# Fitting an antibody to an arginine-rich face of a UPF0235 protein

The target is UPF0235 protein FV233_02995, from Alphaproteobacteria: MRLTVRLTPRGGRDAVDGWIRDADGAPCLKVRVAAPPVDGAANTALERLIAGSLRIAAGAVQIVAGHQGRMKRLEITGVDDEALAKVFGVPG

The starting binder is an antibody Fv: VH: QVKLVESGGGVVQPGRSLRLSCEASGFTISDSYMHWVRQAPGKGLEWVAVINGKYGVAYYADSVKGRFTISRDNSKNTVFMQMDSLRAEDTAVYYCHREGYHDPGGEDYWGQGTLVTVSS VL: DIQMTQSPSTLSASVGDRVTITCRASQFVYDDLAWYQQKPGKAPKLLIYKASNLASGVPSRFSGSGSETHFTLTISSLQPDDVATYYCQEYDSDTVTFGQGTKVEIK

A model of the two together, with the target as the first chain:
Amino acid sequence: MRLTVRLTPRGGRDAVDGWIRDADGAPCLKVRVAAPPVDGAANTALERLIAGSLRIAAGAVQIVAGHQGRMKRLEITGVDDEALAKVFGVPG
Amino acid sequence: QVKLVESGGGVVQPGRSLRLSCEASGFTISDSYMHWVRQAPGKGLEWVAVINGKYGVAYYADSVKGRFTISRDNSKNTVFMQMDSLRAEDTAVYYCHREGYHDPGGEDYWGQGTLVTVSS
Amino acid sequence: DIQMTQSPSTLSASVGDRVTITCRASQFVYDDLAWYQQKPGKAPKLLIYKASNLASGVPSRFSGSGSETHFTLTISSLQPDDVATYYCQEYDSDTVTFGQGTKVEIK
Repeated sequence: MRLTVRLTPRGGRDAVDGWIRDADGAPCLKVRVAAPPVDGAANTALERLIAGSLRIAAGAVQIVAGHQGRMKRLEITGVDDEALAKVFGVPG
Repeated sequence: QVKLVESGGGVVQPGRSLRLSCEASGFTISDSYMHWVRQAPGKGLEWVAVINGKYGVAYYADSVKGRFTISRDNSKNTVFMQMDSLRAEDTAVYYCHREGYHDPGGEDYWGQGTLVTVSS
Repeated sequence: DIQMTQSPSTLSASVGDRVTITCRASQFVYDDLAWYQQKPGKAPKLLIYKASNLASGVPSRFSGSGSETHFTLTISSLQPDDVATYYCQEYDSDTVTFGQGTKVEIK
């Protein structure tokens, strides 16, 4: 399944902050990581945070777009909308 | 008790350099994003620079890029700012700031500032 | 760079009045918006973070609202201790931008 994430600057610690909407009104999950956006460290930390939150393997979460930006598109293997909503809630 | 103490301000001529220090106590800068924020006399707040305490990655305002360098020494729990090629426009009180936007309750801390005066 | 525009520049009100200060971002900043209070000769003090979260120790007469590009700080009943300059500040990028400030005075 696909998930859009916004990675907030200077996150302090790894956390999922909940749902927010982008400028087009589309839902995205607001996420923080402690790792800075250097040498892919923030992207790796994001994948691990999402996988850990869903209790799935880190390799099941892959950034497929937005590697250089704060808006990331993730592909998540082995999870459906119900499982996602159980962990992160439903967009408002 | 959290405390941020800035030092190293003074009066200098244009084109000269100064080095500011900010010693922190009551928290560990290695777990923090540390900023310099300045305020010219009678003016508003202007952000200058930030450093990630753990990784040392830094960002700068366009007005200071290439002239100012933020750094830290985690063993001394201290943030520095090297200010080169100073201009009259750099005259300000310089605050050390620990951002708290992502901490519960906003653990946001400021020093009392150090004055830098750049004049002929 | 993001531009932050506050309105009004100066505000004069009576004790007990409801005071509203606005802040507009030149681009979408989600809820990554803070409000600071600064009294003359003092360092700034955080009032609000994440657009609407009250910082620890801040009186409940302060509140923040808004998202995206338009934000407000409200003082429900102005007190003499609230005479200060107020700054909005976005933190939705690698850099940080303050608004130009709003000076609040008692009539």

The site centers on a target loop running from Thr8 to Arg13. Nearby strands contribute Arg6, Ile20, Lys30 and Arg32, while other loops supply Ala34, Ala35, Pro36 and Arg70.

Nothing here is measured in a lab: every structure and outcome is computed. Each candidate adds substitutions to the incumbent, the best design so far, and is compared with it. Antibody residues are labelled heavy or light and numbered sequentially along each chain; unlabelled residues belong to the target.

## The loops around Arg6 and Arg10

What happens with heavy Val57 to Arg and light Tyr30 to Leu? The valine rests on Pro36, and the tyrosine lies against Arg6 and Ile20.

Prediction: The modelled interaction gets much weaker, with no reliable pose. Leucine may cover less surface than the ring, and arginine adds positive charge near an already basic face.

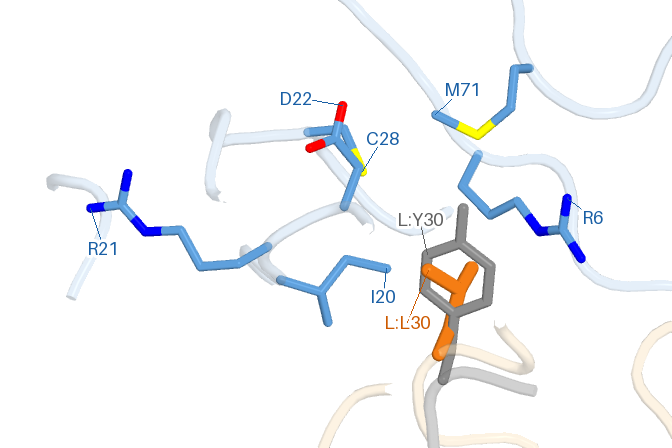
Light Tyr30 to Leu near target Arg6 and Ile20, with the old side chain gray, the new one orange and target residues blue. Each close-up shows one of several predicted models, with close polar atoms joined by dashes; a bond that most other predictions lack is treated as absent in the text.

How about heavy Glu99 to Asp with heavy His102 to Tyr? The glutamate forms a salt bridge with Arg10. The histidine hydrogen-bonds to the backbone of Pro9 and Arg10 and touches Gly11 and Arg32.

Prediction: The candidate is about level, so the incumbent stays. The shorter aspartate loses Arg10, while the tyrosine keeps the Pro9 bond and packs against Arg10 and Arg32. New contacts, including heavy Val50 against Arg10, may offset the loss.

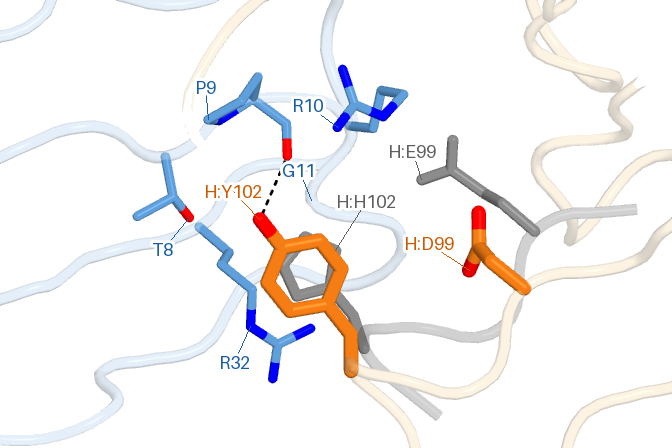
Heavy His102 to Tyr and heavy Glu99 to Asp beside target Pro9, Arg10 and Arg32.

What follows from light Tyr30 to Glu and light Tyr91 to Ile? The first ring covers Arg6 and Ile20; the second only grazes Pro9 and Arg10.

Prediction: A large predicted loss, and the complex has no settled arrangement. Glutamate could in principle pair with Arg6, but is probably a poor cover for hydrophobic Ile20.

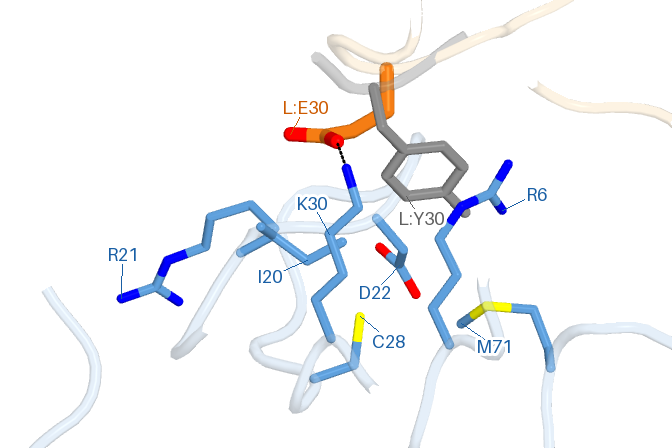
Light Tyr30 to Glu near target Arg6, Ile20 and Asp22.

Where do heavy Val50 to Asp and light Asp92 to Tyr lead? The valine brushes Arg10. The aspartate holds Arg6 through a salt bridge and a hydrogen bond from its own backbone.

Prediction: This is a far poorer predicted binder, without a dependable pose. Tyrosine cannot replace the charge pairing with Arg6, and the new aspartate may be too enclosed to tolerate its charge.

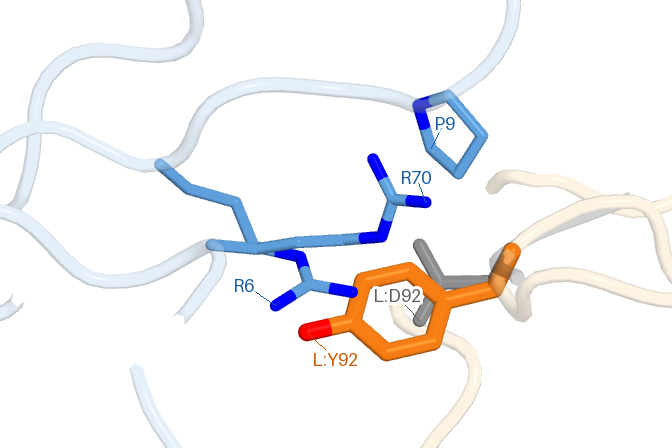
Light Asp92 to Tyr beside target Arg6, Pro9 and Arg70.

What about light Lys50 to Arg and light Val96 to Ala? The old residues make only glancing contact, with Asp17 and Arg10 respectively.

Prediction: The candidate comes out far behind in the prediction and cannot be placed with confidence. Such faint contacts do not explain a loss this large.

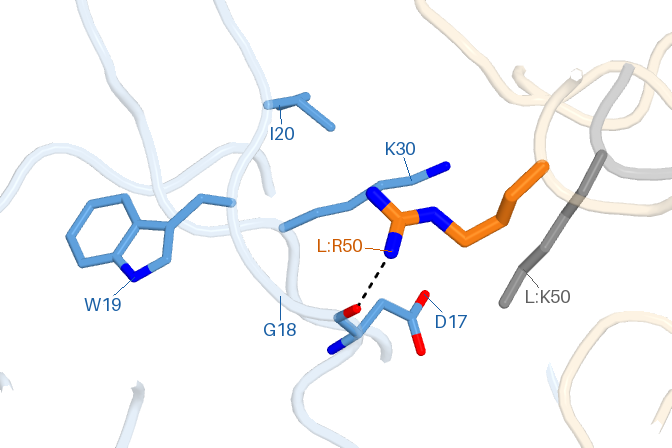
Light Lys50 to Arg near target Asp17, Ile20 and Lys30.

## Around Gly11, Lys30 and Arg32

What do heavy Tyr33 to Val and light Asp94 to Glu do? The tyrosine packs against Arg10. The aspartate pairs with Arg70, and its backbone hydrogen-bonds to Arg10.

Prediction: The modelled interaction gets much stronger, and this becomes the incumbent. Heavy Val33 sits against Gly11, while light Glu94 keeps the backbone bond but drops the Arg70 bridge. Heavy His102 loosens its hold on Arg10 and Gly11, and heavy Asn52 gains hydrogen bonds to the backbone of Gly11 and Ala34. Removing the ring may let the target loop settle closer, though neither substitution is tested alone.

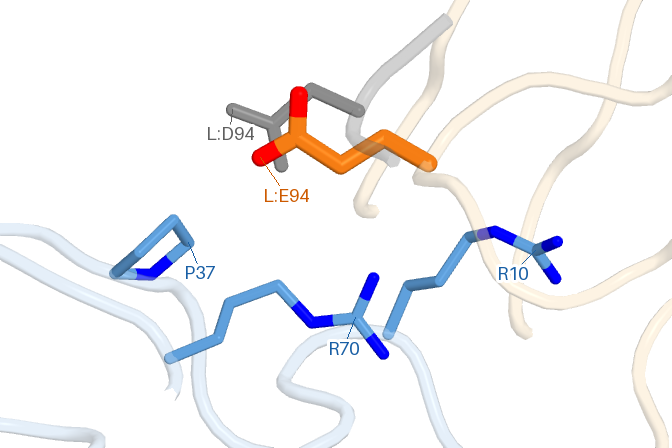
Light Asp94 to Glu near target Arg10, Pro37 and Arg70.

How does heavy Val50 to Asp fare alongside light Asp32 to Trp? The valine now packs against Arg10, and the aspartate pairs with Lys30.

Prediction: The predicted loss is large, with no trustworthy pose. A bulky neutral ring cannot form the Lys30 salt bridge. Aspartate at heavy 50 is also under suspicion again, despite the arginine next door.

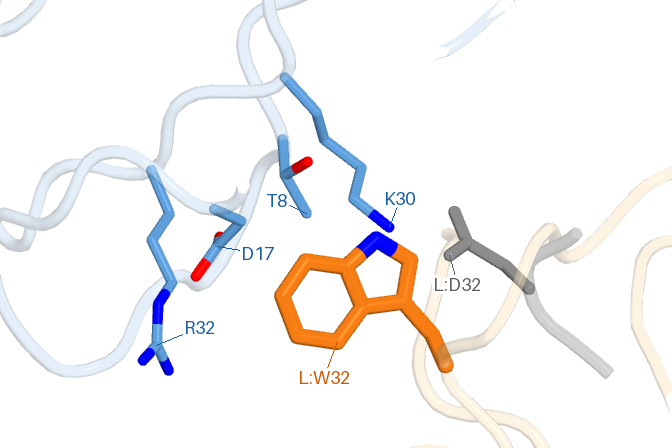
Light Asp32 to Trp among target Thr8, Asp17, Lys30 and Arg32.

What comes of heavy His102 to Tyr with light Phe28 to Asp? The histidine leans on Arg32, and the phenylalanine on Asp22 and Ala23.

Prediction: The result is a poorer predicted binder. The tyrosine keeps Arg32 and reaches Asp17, but light Asp28 finds no lasting partner. Since this tyrosine appeared earlier in a level candidate, the likelier cost is trading the phenyl ring for an acid near Asp22.

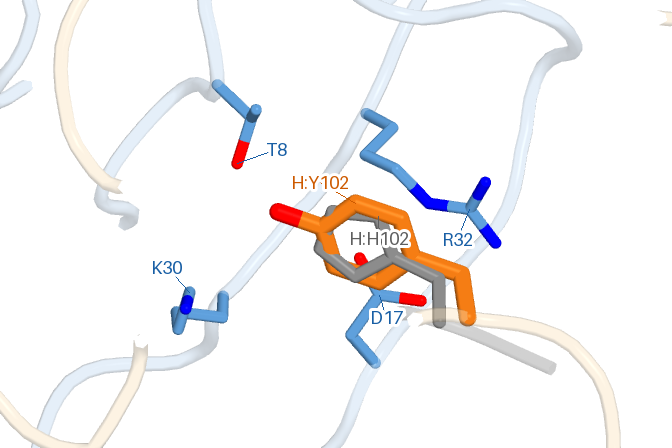
Heavy His102 to Tyr beside target Asp17 and Arg32.

And light Tyr30 to Lys with light Val96 to Asp? The tyrosine now hydrogen-bonds to Arg6 and spreads across Arg6, Ile20, Arg21 and Asp22. The valine just brushes Arg10.

Prediction: The modelled interaction gets far weaker, leaving the pose uncertain. Lysine gives up the ring's broad surface and may be repelled by the arginines.

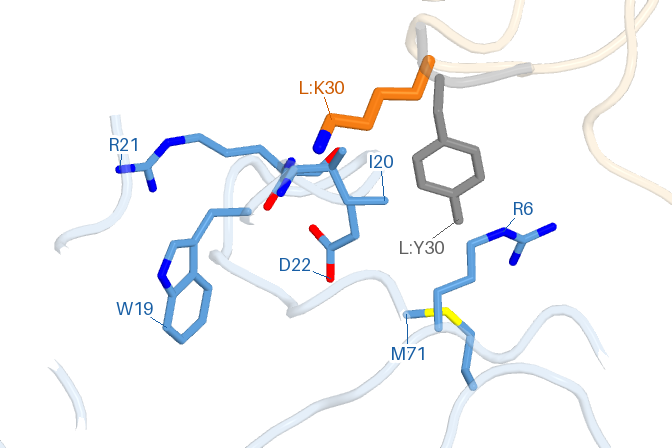
Light Tyr30 to Lys near target Arg6, Ile20, Arg21 and Asp22.

What if heavy Val33 to Tyr is paired with heavy Glu99 to Asp? The valine touches Gly11, and the glutamate bridges to Arg10.

Prediction: The candidate falls far behind in the prediction, with no convincing pose. Shortening heavy 99 was tolerated in an earlier pairing, so suspicion falls on the restored ring, which may crowd the target loop.

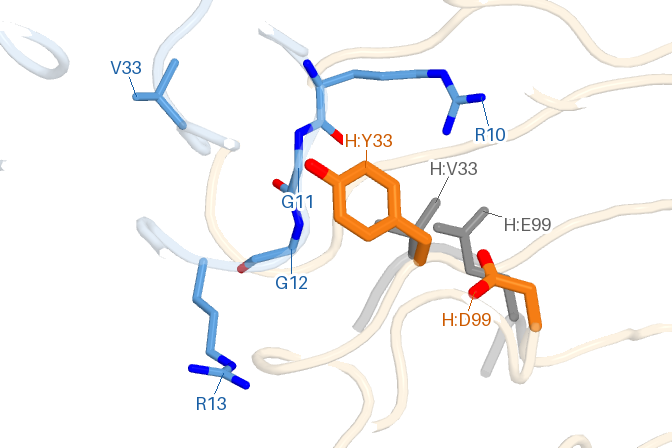
Heavy Val33 to Tyr and heavy Glu99 to Asp beside target Arg10, Gly11 and Gly12.

What is the effect of heavy His35 to Glu and light Tyr91 to Trp? Both old side chains sit at the fringe of Arg10.

Prediction: A plain predicted loss. The glutamate makes no steady contact, and the tryptophan packs against Thr8. Salt bridges appear from heavy Asp103 to Arg32 and from light Asp32 to Arg6 and Arg70. However, heavy Glu99 loses Arg10, heavy His102 loses Arg32, and light Tyr30 loses its hydrogen bond to Arg6. The shifted fit seems to cost more than the new bridges repay.

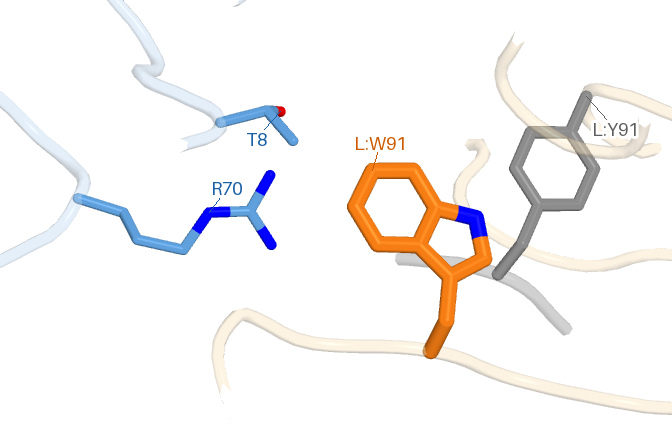
Light Tyr91 to Trp near target Thr8 and Arg70.

## From the Ala34 loop to Arg13

What do heavy Lys54 to Leu and heavy Tyr55 to Thr bring? The lysine lies against Ala34, and the tyrosine spans Ala34, Ala35 and Pro36.

Prediction: This is a much poorer predicted binder, lacking a reliable pose. Aromatic rings pack well against proline, and threonine is probably too small to cover this nonpolar stretch.

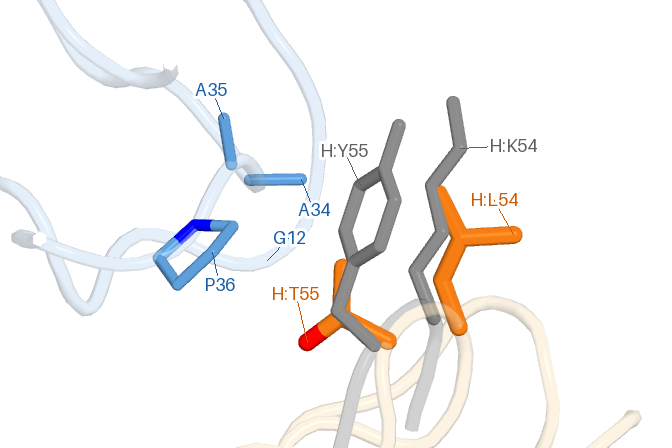
Heavy Tyr55 to Thr and heavy Lys54 to Leu beside target Ala34, Ala35 and Pro36.

How does heavy Val33 to Tyr do with light Glu94 to Leu? The valine meets Gly11, and the glutamate's backbone bonds to Arg10.

Prediction: The modelled interaction weakens sharply. Leucine preserves the backbone bond, but the tyrosine returns to Arg10, heavy Asn52 loses its bonds to Gly11 and Ala34, and heavy Lys54 leaves Ala34. This supports the idea that a ring at heavy 33 holds the surfaces apart, although losing the acid may also matter.

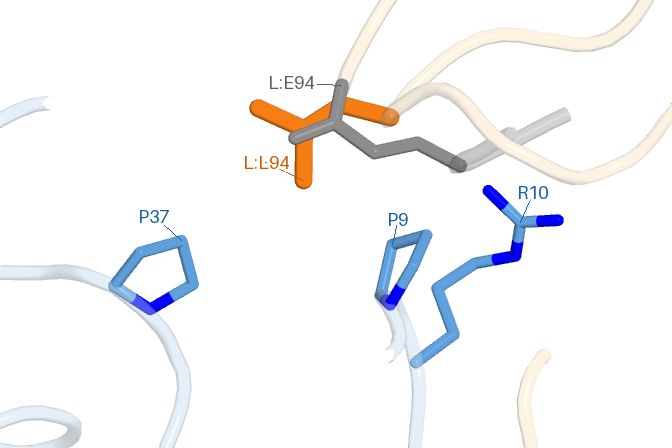
Light Glu94 to Leu near target Pro9, Arg10 and Pro37.

What about heavy Ser32 to Gly and light Val29 to Ile? The serine skims Gly12, and the valine has no regular contact with the target.

Prediction: The candidate comes out ahead in the prediction and becomes the incumbent. Neither position gains a contact, but heavy Asp103 picks up a salt bridge to Arg32. The benefit is presumably indirect, perhaps through loop shape.

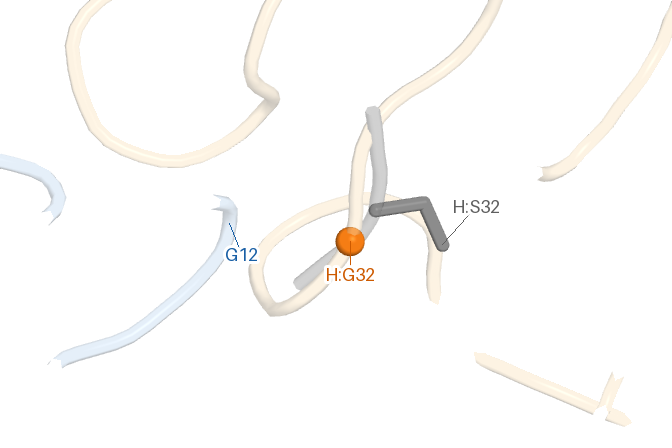
Heavy Ser32 to Gly beside target Gly12.

What happens with heavy Asn52 to Phe and light Tyr30 to Trp? The asparagine bonds to the backbone of Gly11 and Ala34. The tyrosine bonds to Arg6 and covers Arg6, Ile20 and Asp22.

Prediction: A large predicted loss follows, and the pose is unresolved. Phenylalanine's side chain cannot make those hydrogen bonds, and tryptophan, though aromatic, has a different shape and no hydroxyl. Either could be responsible.

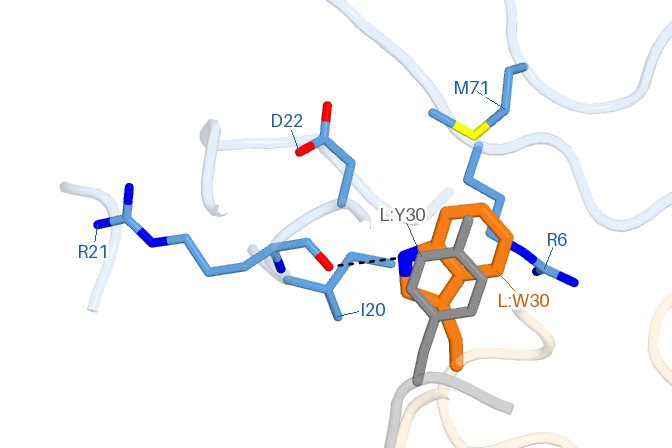
Light Tyr30 to Trp near target Arg6, Ile20 and Asp22.

Where do heavy Val50 to Ala and heavy Asp103 to Glu take the design? The valine packs against Arg10, and the aspartate now bridges Arg13 and Arg32.

Prediction: A plain predicted gain makes this the incumbent. Glutamate keeps both bridges, perhaps with an easier reach. Alanine only grazes Arg10, and the backbone of light Thr95 gains a bond to that arginine as heavy Glu99 loses its bridge. The smaller side chain may let Arg10 settle toward the light chain.

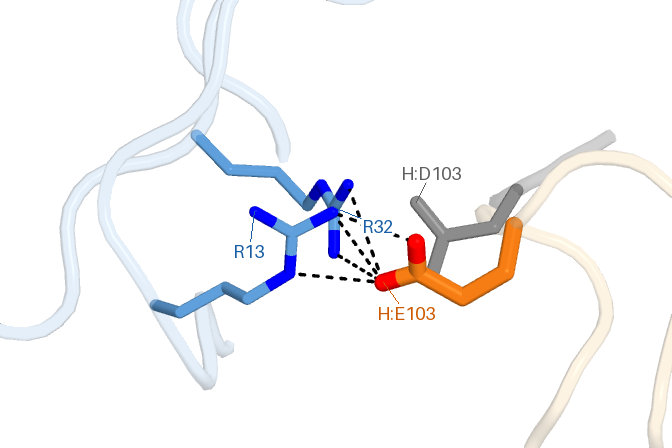
Heavy Asp103 to Glu with target Arg13 and Arg32.

What follows from heavy Tyr55 to Asn and light Thr95 to Pro? The tyrosine covers Ala34 through Pro36, and the threonine's backbone bonds to Arg10.

Prediction: The candidate lands far behind in the prediction. Asparagine bonds to the Ala34 backbone but abandons the packing, and heavy Lys54 loses Ala34. Light Pro95 and light Glu94 both lack the earlier bonds to Arg10, suggesting that proline reshapes their loop.

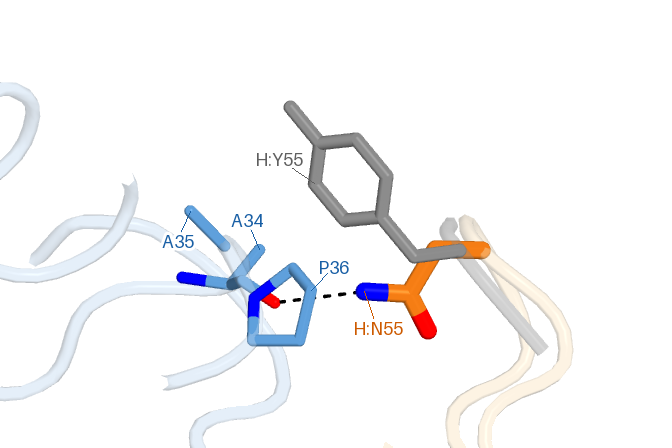
Heavy Tyr55 to Asn beside target Ala34, Ala35 and Pro36.

What do heavy Gly32 to Asp and heavy Tyr101 to Asp produce? The glycine lightly touches Gly12, and the tyrosine has no steady target partner.

Prediction: The modelled interaction gets much weaker. Both aspartates pair with Arg13, the backbone of heavy Asp101 bonds to Arg32, and heavy Glu99 regains Arg10. Yet heavy Glu103 loses its bridges and heavy His102 leaves Arg32. The added acids appear to displace a better arrangement.

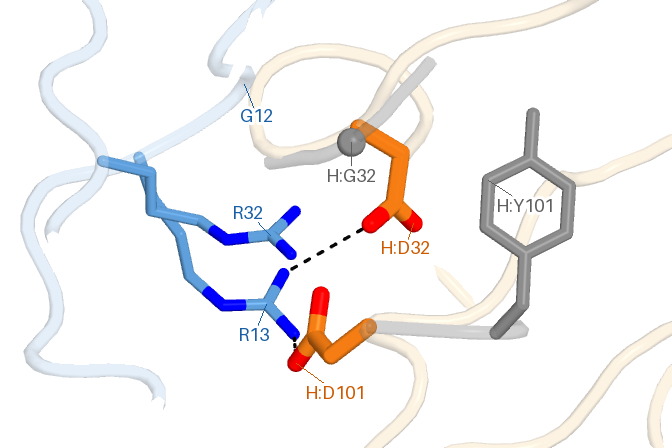
Heavy Tyr101 to Asp and heavy Gly32 to Asp near target Gly12, Arg13 and Arg32.

## The whole interface

The best design carries heavy Ser32 to Gly, Tyr33 to Val, Val50 to Ala and Asp103 to Glu, plus light Val29 to Ile and Asp94 to Glu. It is a far better predicted binder than the start, with a confidently modelled interface.

Its sequence is: VH: QVKLVESGGGVVQPGRSLRLSCEASGFTISDGVMHWVRQAPGKGLEWVAAINGKYGVAYYADSVKGRFTISRDNSKNTVFMQMDSLRAEDTAVYYCHREGYHEPGGEDYWGQGTLVTVSS VL: DIQMTQSPSTLSASVGDRVTITCRASQFIYDDLAWYQQKPGKAPKLLIYKASNLASGVPSRFSGSGSETHFTLTISSLQPDDVATYYCQEYDSETVTFGQGTKVEIK

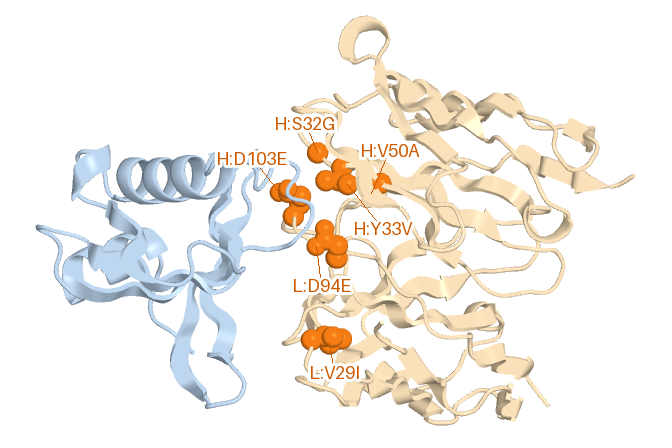
The final complex, with the target pale blue, the binder pale orange and side chains that differ from the start as orange spheres.

Because substitutions come in pairs, lessons about single positions remain inferences. The predictions favor room around the Arg10 loop, with small residues at heavy 32, 33 and 50. That lets heavy Asn52 reach the backbone of Gly11 and Ala34, while the backbone of light 91 and 93 to 95 holds Arg10.

They favor well-placed acids: heavy Glu103 for Arg13 and Arg32, light Asp31 and Asp32 for Lys30, and light Asp92 for Arg6 and Arg70. They also favor rings on the flanks: light Tyr30 across Arg6 and Ile20, light Phe28 on Asp22 and Ala23, and heavy Tyr55 over Ala34 to Pro36.

The predictions argue against replacing those rings, putting tyrosine at heavy 33 or proline at light 95, and adding acids at heavy 32, 35, 50 or 101 simply because an arginine is near.